# Minibinder design against a bacterial MarR family regulator

A tyrosine, flanked by a phenylalanine and close to a run of helical leucines, marked the site on the target, a bacterial DNA-binding transcriptional regulator of the MarR family. The starting minibinder had 71 residues in three helices.

Target sequence: MPTPPPARDPLTPVEERFMRSLTRLLAVLPRKLDADLVRSTGISATDYFVLVHVSEAPEQRMRMSDLAAGAAMSMSGISRVIDRLQKAGLVRRDRSPDDGRGWDAVLTDVGLQELREAWVVHLASARTHIFDHVGELDLDAVADMFQRMADS

Starting binder: SRRRFVSEFVKEFLENFRESFSDQMEDHKDVVDRFLESEDSGGGASDDELAEAAEILAQMQKYALYFLLLF

Modelled complex:
């Protein structure tokens, strides 16, 4: 049996504020980035996720079941996303060559162009919501700290 | 208190995720909406409701983290 932790020193008020701030950031930051994508491009975070993954797959083609698993969605959910993207001309459906009953999403040339534009918006959003707030912090030192925490 | 801190985090995460990632939330919508309504009521969500919401959060958090890495 592992040794129980030392008794009962609570976090200090500063440590507690740090933990609450960190967890709140993880809770809210994806929404802030999604809102910027939607406002500037009409493409949601889910749309962007799907387009990125299809674009990186061989022949810019990915099975819809793989997309569903990667996006934590049901097959009906991913089908609705692909319908939306297909109506916008960003992807098309094709029959899966290895699965006679399955479908692949295939990125169109328009879809690749729209993805590249959305990527620029996403980078600018990271500057707005993250990097504009870091002030004089040494980002390398902060990254090293995060790495030490993750490796401890 | 720890219980209140956990419930506040789960609530805020699921509120934001529901707003921005409704496609991922489709199959969980009823459970999440009940949890959020219970948290907004004077009594708060029960421990069972919080546990269900936390399980959904655990399933969804990988997607939210992956989205943060797609730069």
């Amino acid at each position: 049996m592992p040794t129980p932790p030392p008794a009962r020193d609570p976090l200090t008020p500063v440590e507690e504020r740090f933990m609450r701030s960190l967890t709140r950031l993880l809770a809210v930051l994806p929404r802030k980035l999604d809102a910027d994508l939607v406002r500037s491009t009409g493409i949601s975070a889910t749309d962007y996720f799907v387009l990125v993954h299809v674009s990186e797959a061989p022949e810019q083609r990915m099975r819809m079941s793989d997309l569903a698993a990667g996006a934590a969605m049901s097959m009906s959910g991913i089908s609705r996303v692909i319908d939306r993207l297909q109506k916008a001309g960003l992807v098309r459906r094709d029959r899966s060559p290895d699965d006679g009953r399955g479908w692949d999403a295939v990125l169109t040339d328009v879809g690749l162009q729209e993805l590249r534009e959305a990527w620029v918006v996403h980078l600018a959003s990271a500057r707005t919501h993250i990097f504009d707030h870091v002030g004089e912090l040494d980002l390398d030192a902060v990254a090293d700290m995060f790495q030490r925490m993750a490796d401890s | 208190s720890r219980r209140r801190f956990v419930s506040e985090f789960v609530k805020e995460f699921l509120e934001n995720f529901r707003e921005s990632f409704s496609d991922q939330m489709e199959d969980h919508k009823d459970v999440v909406d009940r949890f959020l309504e219970s948290e907004d009521s004077g009594g708060g969500a029960s421990d069972d409701e919080l546990a269900e919401a936390a399980e959904i959060l655990a399933q969804m958090q990988k997607y939210a983290l992956y989205f943060l890495l797609l730069f």

All structures and binding effects here were computed, and would need experiments to confirm them.

## Mutant 1: F9M/E12N

Predicted affinity following F9M/E12N turned out about unchanged, and the starting design remained the current lead. Binder Met9 kept target Thr23 but lost Ala27, and binder Asn12 gave up the salt bridge to target Arg24. A new bridge from binder Glu19 to target Arg31 may have compensated.

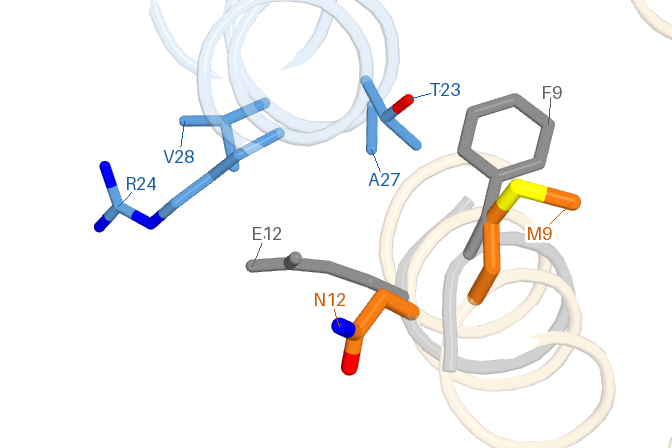
E12N and F9M (old side chains gray, new orange) beside target Thr23, Arg24, Ala27 and Val28 (blue). In every panel, a dashed line is a polar contact in that particular model; the text follows the consensus of the predictions, so the two can differ.

## Mutant 2: E12D/Y63F

Carrying E12D/Y63F, the design was predicted to bind more strongly and became the current lead. The shorter binder Asp12 still paired with target Arg24. Lacking a hydroxyl, binder Phe63 lost a hydrogen bond to the target Ala45 backbone, but kept Phe49 and reached Ala71. That nonpolar patch may suit phenylalanine, though neither change was tested alone.

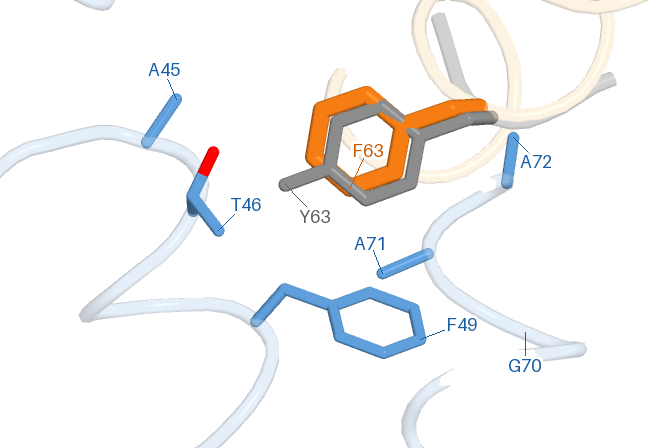
Y63F with target Ala45, Phe49 and Ala71.

## Mutant 3: Q59K/Y66K/L68I/F71V

The computed effect of Q59K/Y66K/L68I/F71V was an increase in binding, and all four changes were kept. Binder Lys66 traded target His53 for a hydrogen bond to the Gly70 backbone, while binder Ile68 retained target Leu29, Pro30 and Leu33. Binder Val71 only grazed the helix its predecessor had rested against, and position 59 stayed marginal. No single change could be credited.

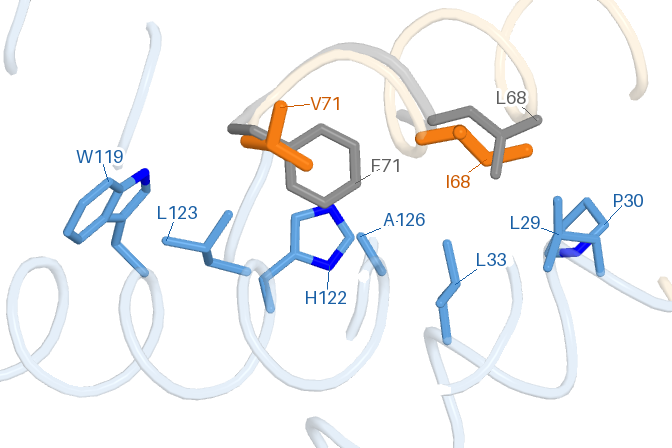
L68I and F71V with target Leu29, Pro30, Leu33, His122 and Leu123.

## Mutant 4: S20Y/I68W/L70M/V71M

S20Y/I68W/L70M/V71M sent predicted binding far below the current lead. Binder Tyr20 and Trp68 added contacts along the target helix bearing Pro30, but the binder's first helix lost target Arg20 and Arg24. The bulky rings may have wedged it out of place.

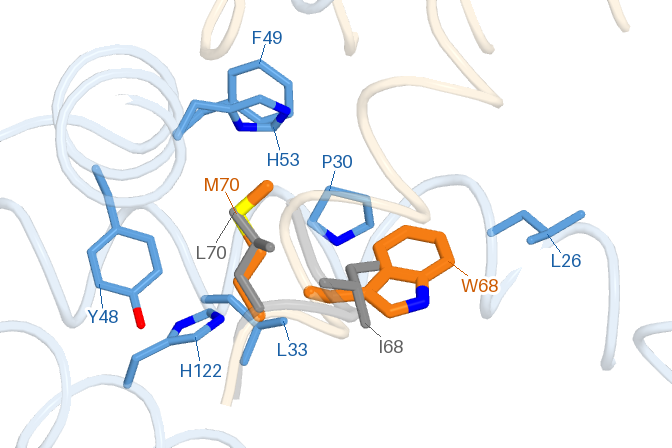
L70M and I68W with target Leu26, Pro30, Leu33, Tyr48 and Phe49.

## Mutant 5: F5L/F13I/L70S

Modelled binding under F5L/F13I/L70S was impaired. Binder Ser70 kept its backbone hydrogen bond to target Tyr48 but no longer reached Phe49, Val52 or His53. The smaller binder Leu5 and Ile13 also let go of target Arg20, Thr23 and Leu26, suggesting a loss of buried surface in both regions.

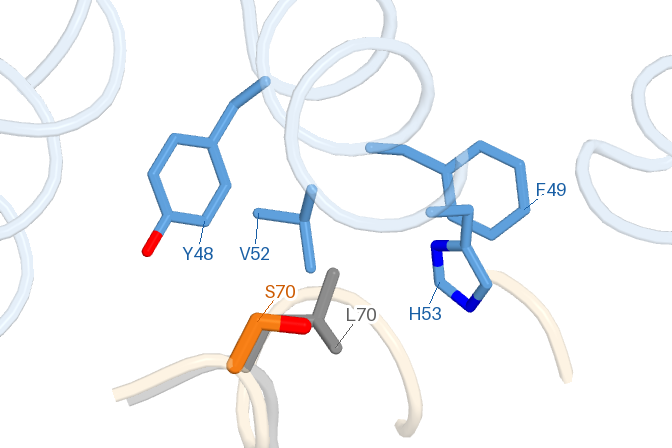
L70S with target Tyr48, Phe49, Val52 and His53.

## Mutant 6: F9A/S20P/F21H/K59S

F9A/S20P/F21H/K59S was expected to give a looser binder than the current lead. Binder Ala9 fell short of target Thr23, and the more polar binder His21 lost target Ala45 and only brushed Pro30. Binder Pro20 made contacts but may have strained the end of its helix.

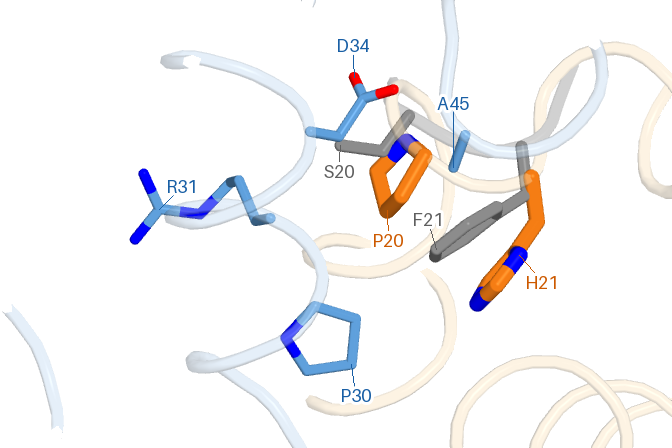
S20P and F21H with target Pro30, Arg31, Asp34 and Ala45.

## Mutant 7: R18Q/S20A

Computed affinity following R18Q/S20A turned out higher, making this the current lead. Binder Ala20 stayed against target Arg31 and left Asp34, while binder position 18 had no lasting contact before or after. The contacts explained little, although alanine's preference for helices may have helped.

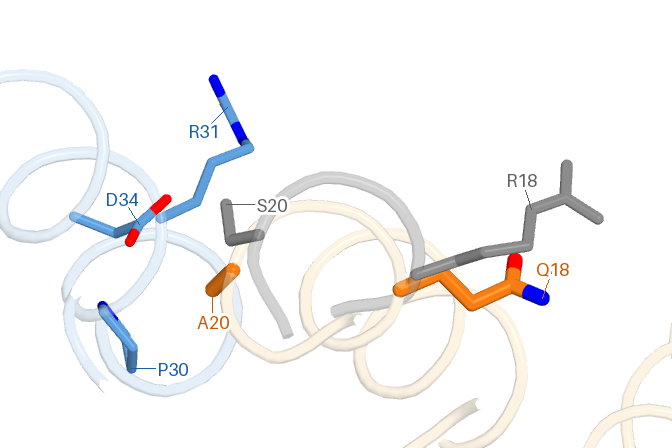
S20A and R18Q with target Pro30, Arg31 and Asp34.

## Mutant 8: R2P/F9V/S22P

With R2P/F9V/S22P, the design was modelled as a stronger binder than the current lead and replaced it. Neither proline engaged the target, and binder Val9 only skimmed target Thr23, though binder Asp12 settled against target Arg24. Prolines near helix starts may have steadied the fold, but the contacts gave no clear cause.

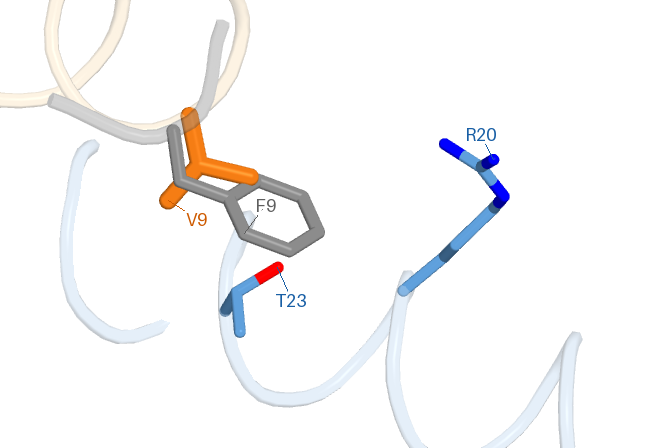
F9V with target Arg20 and Thr23.

## Mutant 9: D12S/F67Q/I68F

The predicted effect of D12S/F67Q/I68F was a large decrease in binding. Binder Phe67 had filled a pocket lined by target Leu33, Leu37, Ala45, Tyr48 and His122. Glutamine there hydrogen-bonded to the target Pro30 backbone but abandoned Leu37, Ala45 and Tyr48, probably a poor exchange. Binder Ser12 also lost the salt bridge to target Arg24.

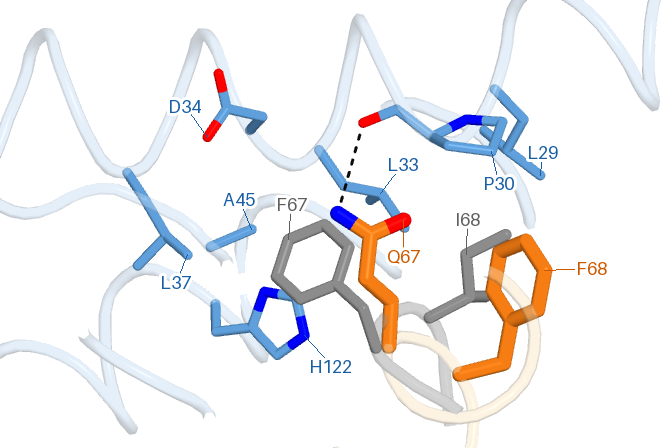
F67Q and I68F with target Pro30, Leu33, Leu37, Ala45 and His122.

## Mutant 10: D12E/Q24V

D12E/Q24V brought computed binding down relative to the current lead. Binder Glu12 preserved the bridge to target Arg24. Binder Val24 still touched target Met73 but could not replace glutamine's hydrogen bonds to Thr46 and the Ala71 backbone, the likelier source of the loss.

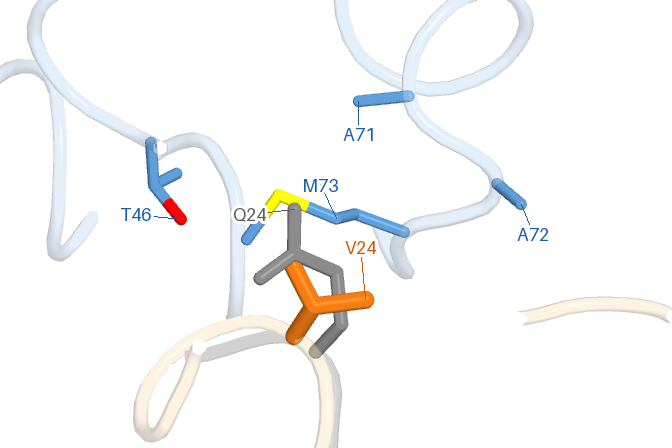
Q24V with target Thr46, Ala71, Ala72 and Met73.

## Mutant 11: Q61R/L70S

Under Q61R/L70S, predicted binding was impaired. Binder position 61 lost only a glancing contact with target Leu26. Binder Ser70 again withdrew from target Phe49, Val52 and His53, suggesting that this surface needed leucine's nonpolar bulk.

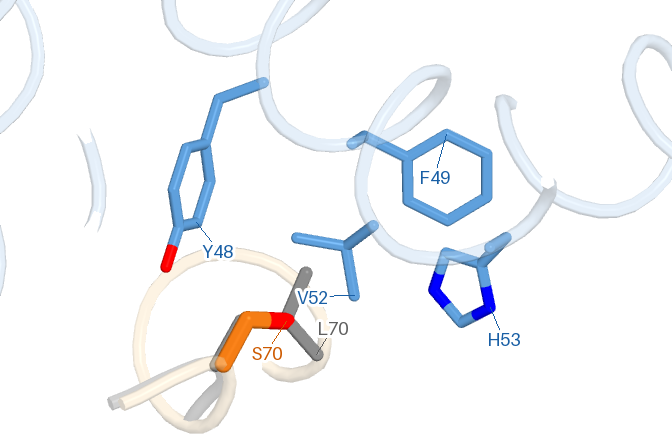
L70S beside target Tyr48, Phe49, Val52 and His53.

## Mutant 12: I68R/L70I

I68R/L70I was predicted to make a far looser binder than the current lead. Binder Arg68 left target Leu29, Pro30 and Leu33 for a salt bridge with Glu56. Binder Ile70 kept target Val52, but its backbone hydrogen bond moved from target Tyr48 to Trp119. Placing a charge on the hydrophobic patch plausibly forced a different pose.

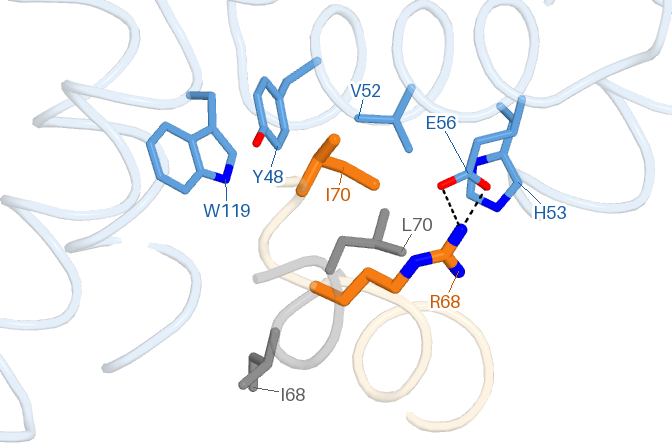
L70I and I68R with target Tyr48, Val52, Glu56 and Trp119, the old binder overlaid on the new pose.

## Mutant 13: D12W/M60L/K66N

Modelled affinity following D12W/M60L/K66N came out lower than the current lead's. Binder Trp12 lay across target Thr23, Arg24 and Ala27 but offered the arginine no countercharge. The shorter binder Asn66 lost the hydrogen bond to target Gly70 and most contact with Phe49. Either loss could have mattered.

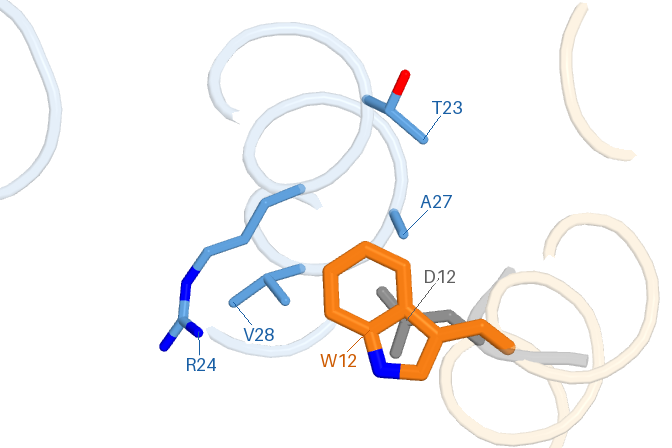
D12W with target Thr23, Arg24, Ala27 and Val28.

## Mutant 14: N16Y/F63M/K66I

Carrying N16Y/F63M/K66I, the design was expected to bind more weakly than the current lead. Binder Tyr16 hydrogen-bonded to target Arg24 instead of Arg31, perhaps displacing binder Asp12, whose salt bridge disappeared. Binder Met63 kept the same neighbours, but binder Ile66 had no amine to offer the target Gly70 backbone.

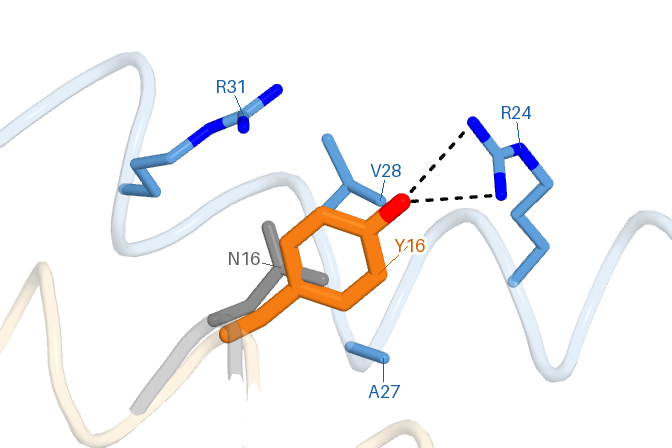
N16Y with target Arg24, Ala27, Val28 and Arg31.

## Mutant 15: E19W/D23Q/Q24L

The computed result of E19W/D23Q/Q24L was a steep decrease in binding. Neutral binder Gln23 lost the salt bridge to target Arg84, and binder Leu24 lost the hydrogen bonds to target Thr46 and Ala71. Binder Trp19 simply stayed against target Arg31, so the missing polar interactions seemed the best explanation.

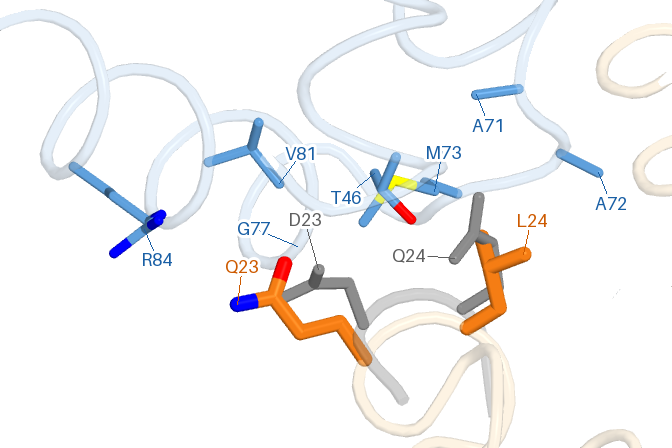
D23Q and Q24L with target Thr46, Ala71, Met73, Val81 and Arg84.

## Mutant 16: E19Y/D23N/Q61N/F67M

E19Y/D23N/Q61N/F67M took predicted binding sharply down from the current lead. Binder Asn23 kept aspartate's size and its contact with target Val81, but not the charge pairing with Arg84. Binder Met67 missed target Leu37 and Tyr48, suggesting that a flexible chain filled the pocket less well than a ring.

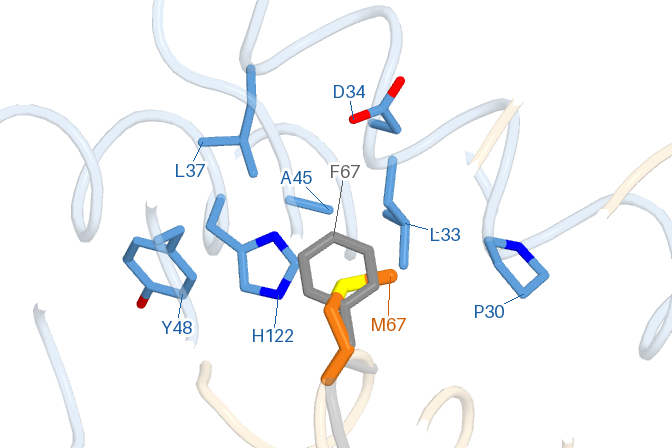
F67M with target Leu33, Leu37, Ala45, Tyr48 and His122.

## Mutant 17: K66A/F67Y/I68V

Computed binding under K66A/F67Y/I68V was impaired. Binder Tyr67 kept the pocket contacts and added a hydrogen bond to the target Asp34 backbone. However, binder Ala66 lost target Gly70 and binder Val68 lost target Leu29, so the cost may have come from these shortened neighbours.

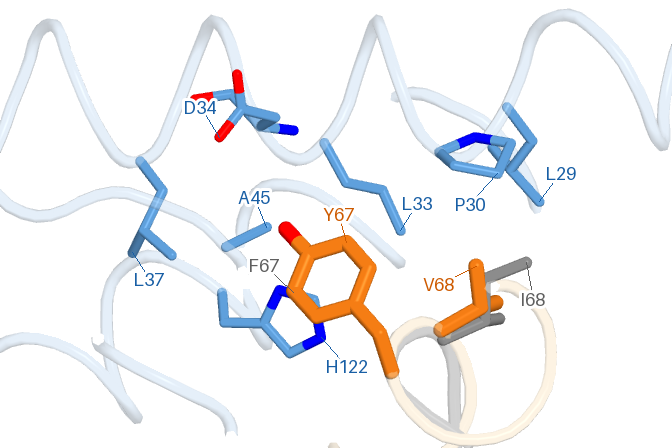
F67Y and I68V with target Leu29, Leu33, Asp34 and Leu37.

## Final design

Mutant 8 was the best overall, with a confidently modelled interface and far better predicted binding than the start. It carried R2P/F9V/E12D/R18Q/S20A/S22P/Q59K/Y63F/Y66K/L68I/F71V.

Final sequence: SPRRFVSEVVKDFLENFQEAFPDQMEDHKDVVDRFLESEDSGGGASDDELAEAAEILAKMQKFALKFILLV

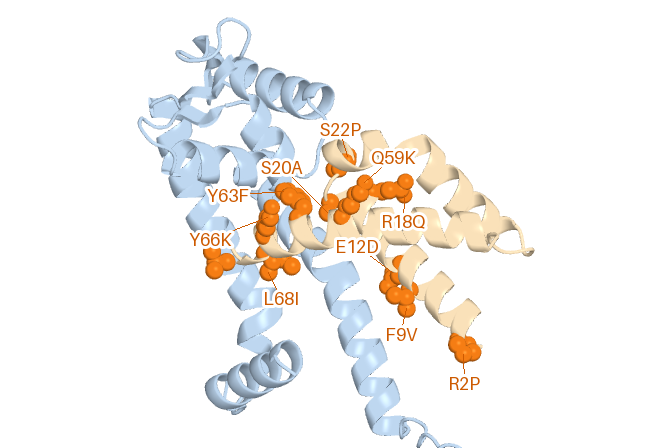
The final complex, with the target pale blue, the binder pale orange and side chains differing from the start as orange spheres.

## What the target wanted

Because changes always came in groups, preferences at single positions remained inferences. The predictions favored a hydrophobic binder C-terminus: Phe67 in the pocket by target Leu37 and Tyr48, a medium aliphatic residue at binder position 68 against target Leu29, Pro30 and Leu33, and binder Phe63 and Leu70 around target Phe49. Binder Phe13 and Phe21 extended this nonpolar surface.

Around it, the predictions favored matched polar groups: binder Asp23 for target Arg84, binder Gln24 for target Thr46 and Ala71, and binder Lys66 for the target Gly70 backbone. Binder Asp12 suited target Arg24, although one mutant lost the bridge from that position at no net cost. A small alanine suited binder position 20.

Designs fared worst in the predictions when they lost the ring at binder position 67, neutralized position 23, or put a charge or large ring at 68. Serine at 70 was also disfavored.